# Mutating a nanobody against a Stenotrophomonas DUF4189 protein

The target, a DUF4189 domain-containing protein from Stenotrophomonas, possibly one domain of it: MPPRQTGRWHSRYGAIAQSKSTALAGASAGRESAEEALAEALEKCSAEGAKDCEALLTYSNQCAAWVVPKVEGPGYRWGVAAGKTIRQAKKNAEGRCKDPKGGKCEVFYSACSEPFFEKF

The starting nanobody: QVQLVESGGGLVQPGGSLRLSCAASGSNFSYKIMGWYRQAPGKQRELVAHIVRGDTPIYADSVKGRFTISRDNAKNTVYLQMNSLKPEDTAVYYCNERPPFLASSSGSSSDEYESWGQGTQVTVSS

The predicted pose of the binder on its target:
């Protein structure tokens, strides 16, 4: 006899989208599908007229962070990453961020899209 | 926290000109959406102009052709050049800084979203 199910997990999704030409961005978290999460992020990214919005990150059942250097300059890079916790997502994003003067990057955005457990 | 300091307001005769400045103290200024809003007595605050990195500025219809928004990313400053001023331009003018970013209301976020200056009075009168 198969074991009786006492509940089930529902995945939750998030996305980050950005326009490279304008730096306009949008994000979503806690959505019920990857398609819905991406559509909302793209809609928010394009809300002020950007026409080149693209997905920067899609993730499920995790947290995300976006960190930026304090100053612009040659060789700078924004960091975007997911992680199991907000702290881990920030740490992962910081590892991808490059400040041209070697300083710490700042958190620009963070959110979690954690799964939901439905009891029967 | 970002601080925004407006300057350049004052009293001017109809047909005159003023240049408003807004200095921002935050980081990553070049990526921010910078805007000017105004509020006349008894009216709701309205957009005058905003400027996005790498894009054409957007103006309210009532100021097109008379006002010009510009930004100097090296000085973390946005400007509003106001020409051909009319009495109906009389208002408190506010600088606004928004991140280039909109978040879902269903998520959680620790980020700063929007900053306003204290405003500078512009009065157009004989």
């Amino acid at each position: 006899m198969p074991p009786r199910q006492t509940g089930r997990w529902h995945s939750r999704y998030g996305a980050i989208a950005q326009s490279k030409s304008t730096a306009l961005a949008g994000a979503s978290a806690g959505r019920e599908s990857a398609e819905e999460a991406l559509a909302e992020a793209l809609e928010k990214c394009s809300a002020e007229g950007a026409k080149d919005c693209e997905a920067l990150l899609t993730y499920s059942n995790q947290c995300a962070a976006w960190v930026v250097p304090k100053v612009e300059g040659p060789g700078y890079r924004w960091g975007v990453a997911a992680g199991k916790t907000i702290r881990q997502a920030k740490k992962n994003a910081e590892g991808r961020c490059k400040d041209p003067k070697g300083g710490k990057c700042e958190v620009f955005y963070s959110a979690c899209s954690e799964p939901f457990f439905e009891k029967f | 926290q970002v601080q925004l300091v407006e300057s350049g307001g004052g009293l001017v005769q109809p047909g005159g000109s003023l240049r408003l400045s807004c200095a921002a103290s935050g980081s990553n200024f070049s990526y921010k959406i910078m805007g000017w809003y105004r509020q006349a007595p008894g009216k709701q605050r309205e957009l005058v102009a905003h400027i996005v990195r790498g894009d054409t500025p957007i103006y309210a219809d009532s100021v097109k052709g008379r006002f010009t928004i510009s930004r100097d990313n090296a000085k973390n400053t946005v400007y509003l050049q106001m020409n051909s001023l009319k009495p109906e331009d009389t208002a408190v003018y506010y600088c606004n800084e928004r991140p280039p970013f909109l978040a879902s209301s269903s998520g959680s976020s620790s980020d700063e979203y929007e900053s306003w200056g204290q405003g500078t009075q512009v009065t157009v009168s004989s």

The site combined strand residues (target Leu24, Ala25, Ala27, Phe108, Tyr109), loop residues (Glu48, Glu72, Tyr76, Trp78) and helical Glu40 and Lys44. Numbering is sequential along each chain, not by an antibody scheme.

Every structure and binding effect here was computed, not measured. Each step mutated the incumbent, the best design so far.

## Step 1: Val52→Asp + Phe101→Gly + Asp111→Glu

With these mutations, the target was predicted to find the nanobody a far looser partner. No reliable pose emerged. Val52 in CDR2 had rested against target Leu24, and Phe101 in CDR3 against target Ala25, Phe108 and Tyr109; binder Asp111 had no steady contact. Adding charge beside a leucine or deleting a ring could each have been costly.

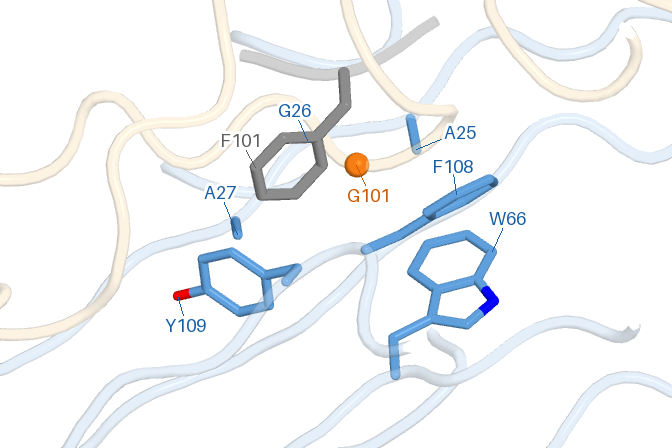
Phe101→Gly near target Ala25, Phe108 and Tyr109, with the old side chain gray, the new orange and target residues blue. Here and below, any dashes link polar atoms that lie close in one sampled model; some don't hold up in repeat predictions, and the text doesn't count them.

## Step 2: Ser27→Ile + Arg98→Ile + Asp111→Ala

My read on this trio was a probable loss in predicted affinity. Ser27 in CDR1 had hydrogen-bonded to target Glu106, and Arg98 in CDR3 had formed a salt bridge with target Glu48. Isoleucine's side chain can do neither, which may explain why the variant could not be placed dependably.

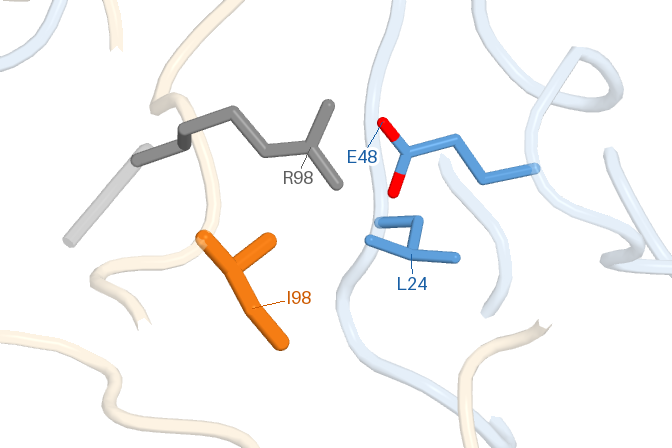
Arg98→Ile near target Leu24 and Glu48.

## Step 3: Tyr31→Thr

All told, the Tyr31→Thr variant was predicted to bind more weakly. The CDR1 tyrosine had nestled against target Glu72, Tyr76 and Trp78. Threonine left the pose uncertain, presumably being too short to fill that aromatic corner.

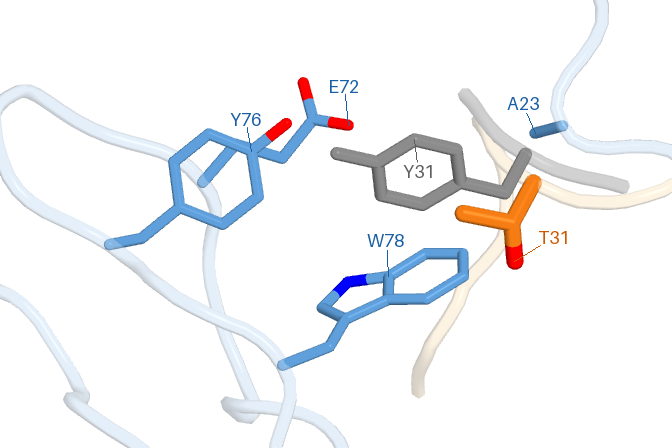
Tyr31→Thr, overlaid on the earlier pose, near target Glu72, Tyr76 and Trp78.

## Step 4: Ile33→Thr + Arg53→Phe + Leu102→Phe

Engineering these in made a far looser predicted partner, with no trustworthy pose. Binder Ile33 had touched target Leu24, and binder Arg53 had paired with target Glu72. Leu102 in CDR3 had lain against target Lys44, its backbone hydrogen-bonded to target Ala25 and Ala27. Added polarity, lost charge or extra bulk could each have been responsible.

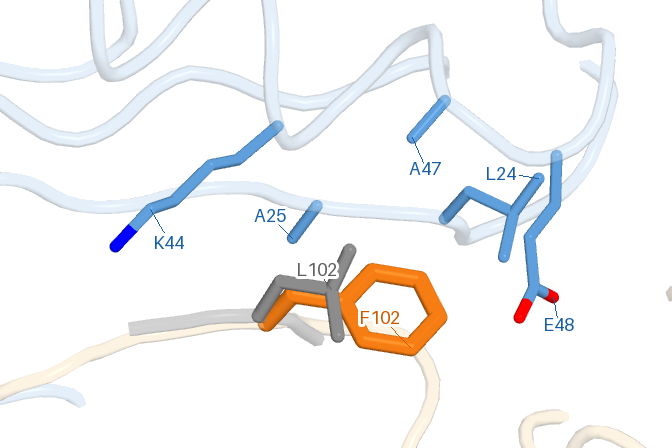
Leu102→Phe near target Ala25, Lys44 and Glu48.

## Step 5: Ser104→Phe + Ser109→Asn + Asp111→Val

I read these CDR3 mutations as a likely drop in modelled affinity. The pose became unclear. Binder Ser104 had hydrogen-bonded to target Arg31 and Glu40, and backbone to backbone with target Ala27, while binder Ser109 only grazed target Ser110. A phenyl ring may have crowded the polar spot around Ser104.

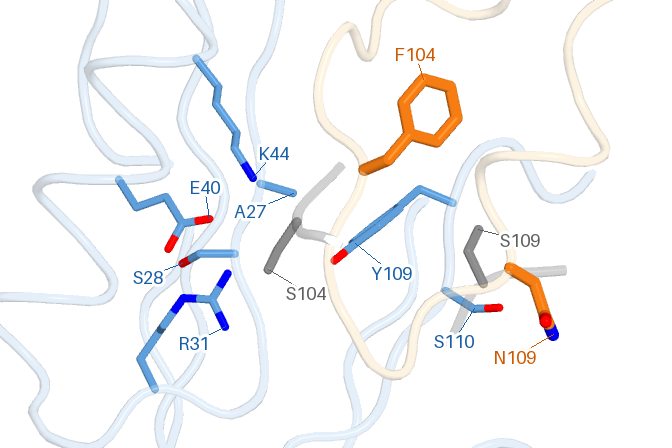
Ser104→Phe + Ser109→Asn near target Arg31, Glu40 and Ser110.

## Step 6: Tyr31→Phe

Overall, Tyr31→Phe was predicted to bind more strongly, and it became the incumbent. The ring kept target Glu72, Tyr76 and Trp78 and also reached Pro69 and Phe108. Binder Asn28 gained target Phe108 too, though binder Ser104 lost its bond to target Arg31. Taken with the threonine result, this suggested that the corner favored a ring without a polar hydroxyl.

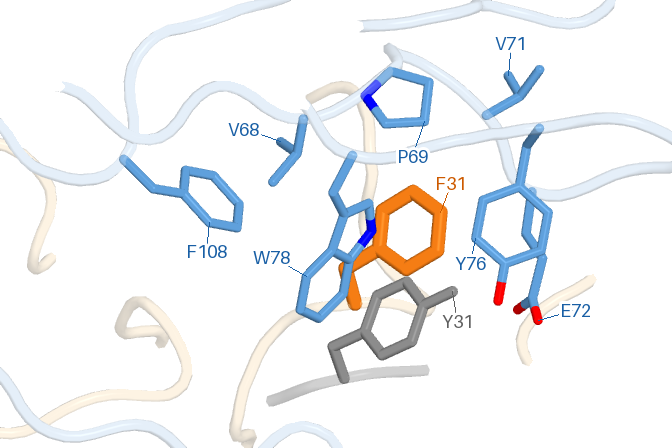
Tyr31→Phe among target Pro69, Glu72, Tyr76, Trp78 and Phe108.

## Step 7: Phe31→Lys + Val52→Arg + Arg98→His

Given these mutations, the target was expected to hold the nanobody far more loosely. No credible pose was found. Positive charges replaced the ring beside target Trp78 and the valine beside target Thr22 and Leu24. Histidine, short and mostly neutral, was also a poor substitute in the salt bridge to target Glu48.

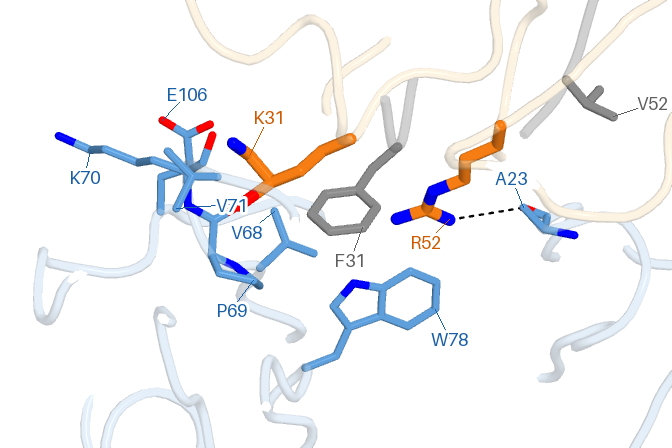
Phe31→Lys + Val52→Arg near target Ala23, Val68, Pro69 and Trp78.

## Step 8: Val52→Ala + Asp55→Gly + Asp111→Arg

My reading here was a probable gain in computed affinity, and all three mutations were carried forward. In CDR2, Ala52 kept target Leu24 but let go of Thr22, which Gly55 now brushed. Binder Lys32 gained a salt bridge to target Glu106, and binder His50 a hydrogen bond to target Glu48, while Arg111 made no steady contact. Shedding negative charge may have suited this glutamate-bearing site, but no mutation could be credited alone.

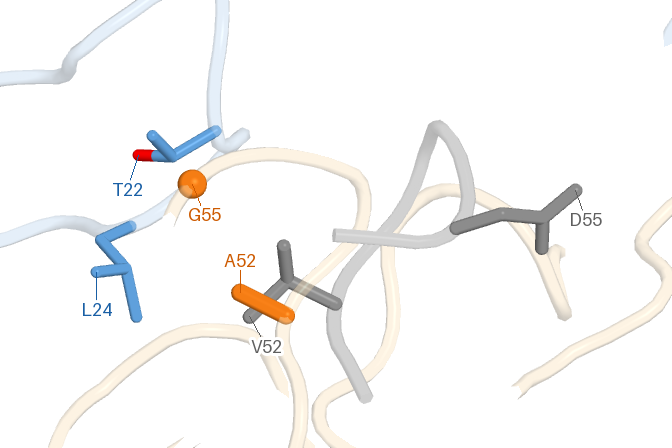
Val52→Ala + Asp55→Gly near target Thr22 and Leu24.

## Step 9: Arg53→Ser

On balance, Arg53→Ser weakened predicted binding. The CDR2 arginine had leaned on target Ala23, whereas serine held no lasting contact, probably for lack of reach. The new Lys32 and His50 bonds from the binder also vanished, although its Arg98 regained target Glu48.

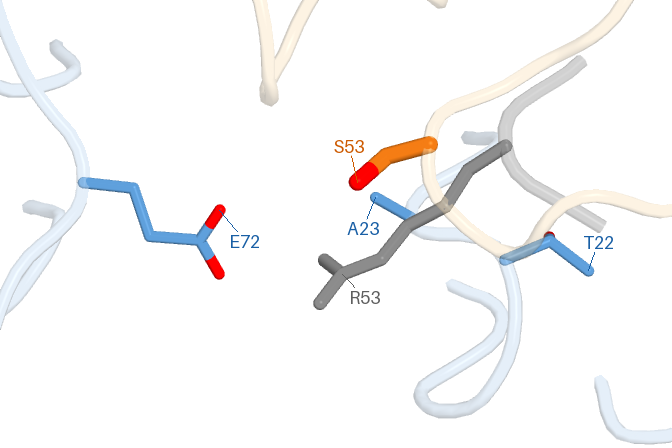
Arg53→Ser near target Thr22, Ala23 and Glu72.

## Step 10: Phe31→Arg + Gly54→Gln

With this pair built in, the nanobody was modelled as a much looser partner, without a convincing pose. Binder Phe31 had lain against target Glu72 and Trp78, and Gly54 in CDR2 had skimmed target Ser21 and Thr22. Losing the ring again seemed a likely cause, though glutamine may also have crowded the CDR2 turn.

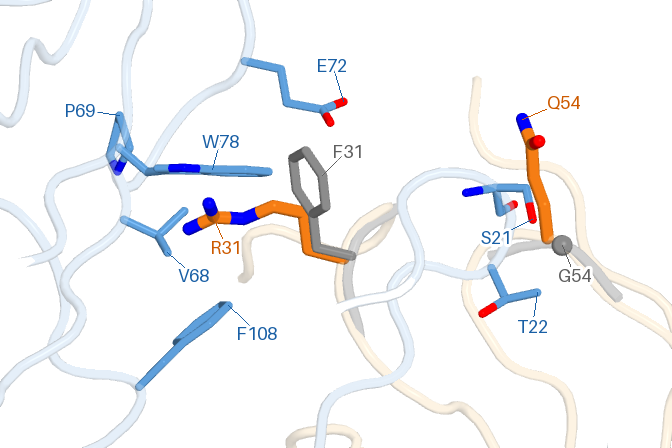
Phe31→Arg + Gly54→Gln, overlaid on the earlier pose, near target Ser21, Thr22, Glu72 and Trp78.

## Step 11: Lys32→Val + Gly54→Tyr

I took these two as a probable large loss in predicted affinity. Valine in CDR1 gave up the lysine's salt bridge to target Glu106 and its contact with target Phe108. Binder Tyr54 hydrogen-bonded to target Glu72 and touched target Tyr76, but the pose shifted and binder Phe31 lost Glu72. The new contacts apparently did not repay those displaced.

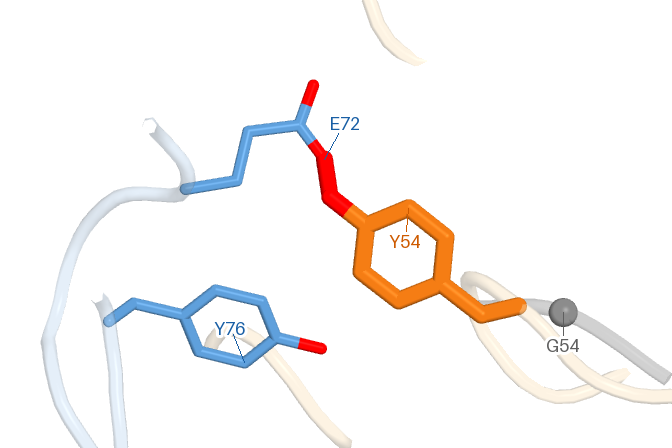
Gly54→Tyr near target Glu72 and Tyr76, with the old binder overlaid on the new pose.

## Step 12: Ile33→Val + Phe101→Ile

In sum, this variant was predicted to bind more strongly, and it took over as incumbent. Binder Val33 only grazed target Leu24. Binder Ile101 kept the phenylalanine's contacts with target Ala25, Gly26, Trp66 and Tyr109, dropping Ala27. Meanwhile, binder Phe31 gained target Val68, Pro69 and Val71, though binder Lys32 lost its salt bridge. The smaller side chains may have let CDR1 seat more closely.

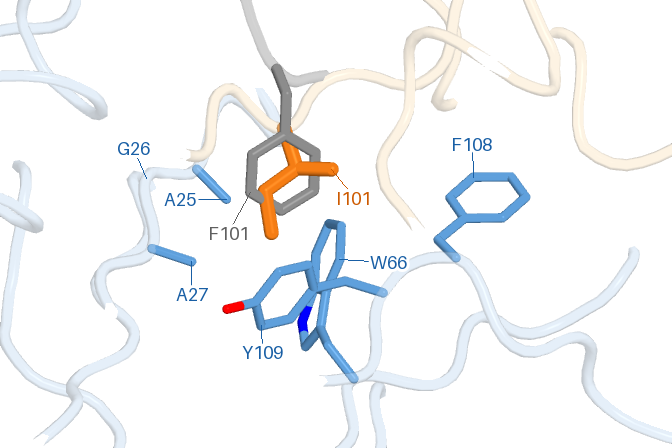
Phe101→Ile near target Ala25, Gly26, Trp66 and Tyr109.

## Step 13: Arg53→Ser + Ile101→Phe

Once these were introduced, the target faced a far looser partner in the prediction. Binder Arg53 had by now salt-bridged target Glu72, hydrogen-bonded to Tyr76 and the Lys20 backbone, and rested on Ala23. Serine merely brushed Ala23 and Glu72. Restored binder Phe101 missed target Gly26, and binder Pro100 lost target Ala23 and Leu24. Serine had already cost predicted affinity alone, so it probably contributed here.

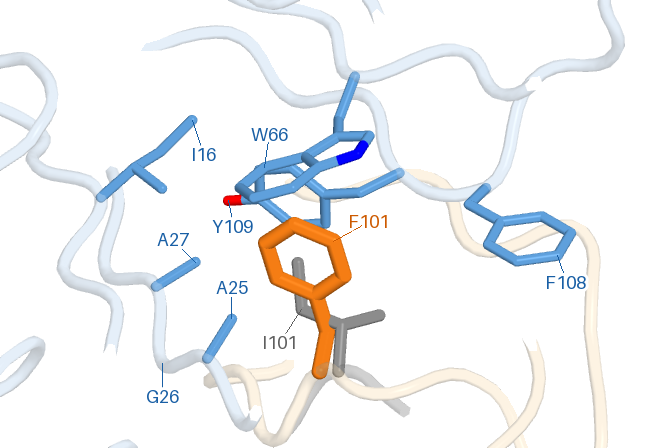
Ile101→Phe near target Ala25, Gly26, Trp66 and Tyr109.

## Step 14: Gly107→Asp + Ser110→Gly

My read on these CDR3 mutations was probably no real difference in computed affinity, so the incumbent stayed. Binder Asp107 settled against target Ala111, which glycine had only skimmed, and binder position 110 grazed target Phe108 either way. This stretch seemed peripheral.

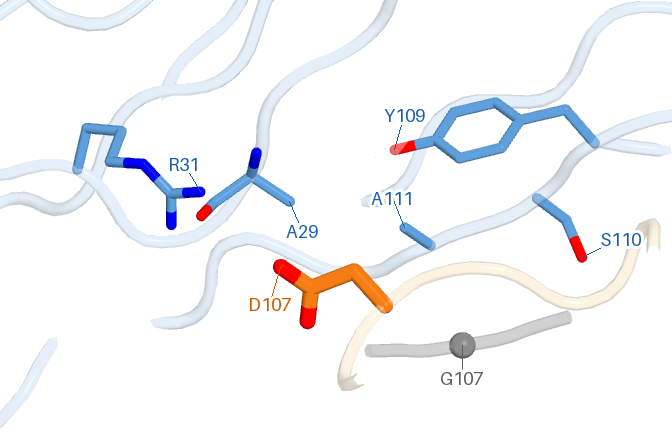
Gly107→Asp near target Tyr109, Ser110 and Ala111.

## Step 15: Ser104→Gly + Ser106→Ile

All told, this variant was predicted to bind no differently and was not kept. Binder Ser104 now only skimmed target Ala27, Arg31, Glu40 and Lys44, and glycine still brushed Ala27 and Lys44. Binder position 106 had no steady contact before or after, so there was apparently little to lose.

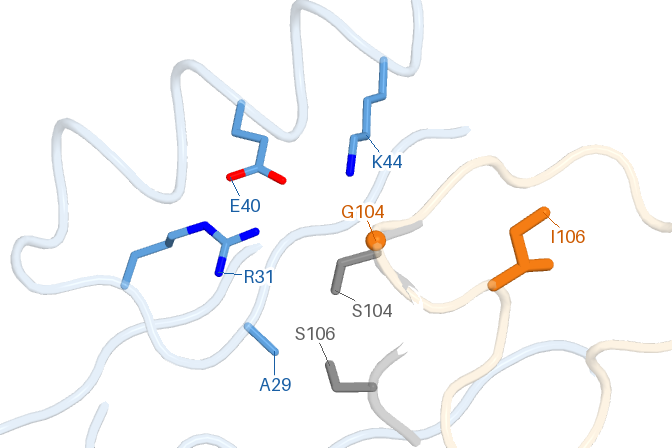
Ser104→Gly + Ser106→Ile near target Arg31, Glu40 and Lys44.

## Step 16: Pro100→Glu

Engineering Pro100→Glu into CDR3 gave the target a looser predicted partner. Glutamate kept the backbone hydrogen bond to target Ala25 and the contact with Phe108, but lost Ala23, Leu24 and Trp66. The pose shifted, and binder Ser27 and Asn28 lost contacts with target Pro69 or Lys70. A rigid, nonpolar ring probably suited this patch better than a flexible acid.

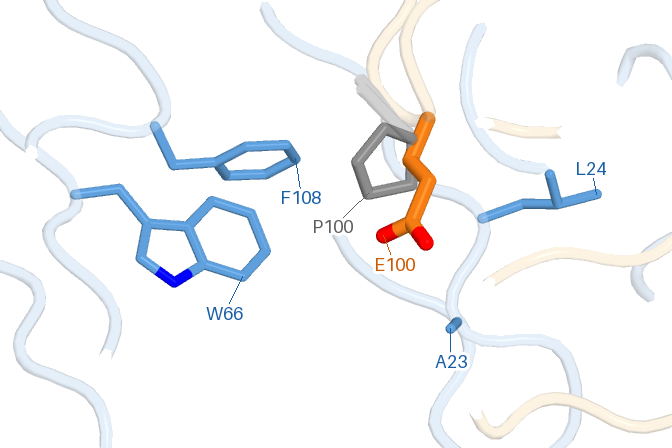
Pro100→Glu near target Ala23, Leu24, Trp66 and Phe108.

## The resulting nanobody

The best design came from step 12 and carried Tyr31→Phe + Ile33→Val + Val52→Ala + Asp55→Gly + Phe101→Ile + Asp111→Arg. Its predicted binding was far better than the start's, though the modelled interface was only moderately confident.

Its sequence: QVQLVESGGGLVQPGGSLRLSCAASGSNFSFKVMGWYRQAPGKQRELVAHIARGGTPIYADSVKGRFTISRDNAKNTVYLQMNSLKPEDTAVYYCNERPPILASSSGSSSREYESWGQGTQVTVSS

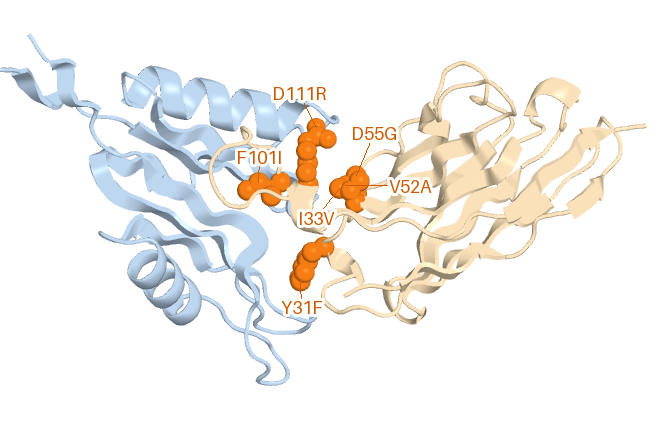
The final complex, with the target pale blue, the binder pale orange and side chains that differ from the start as orange spheres.

## What this target wants

The predictions favored phenylalanine at binder position 31, against target Tyr76, Trp78 and the Val68 to Glu72 stretch, and a long, positive arginine at 53, reaching target Glu72. In CDR3 they favored nonpolar Pro100, Ile101 and Leu102 along the target's Ala23 to Ala27 strand, held by backbone hydrogen bonds. The evidence for Ile101 and Leu102 came only from combined mutations, as did that for Arg98 opposite target Glu48 and for small, nonpolar residues at binder 33 and 52 beside target Leu24.

They disfavored threonine at binder 31, serine at 53 and glutamate at 100. Less certainly, they argued against charge at 31 or 52, glycine at 101 and bulk at 54 or 104. The changes tried at binder 106, 107 and 110 made little predicted difference.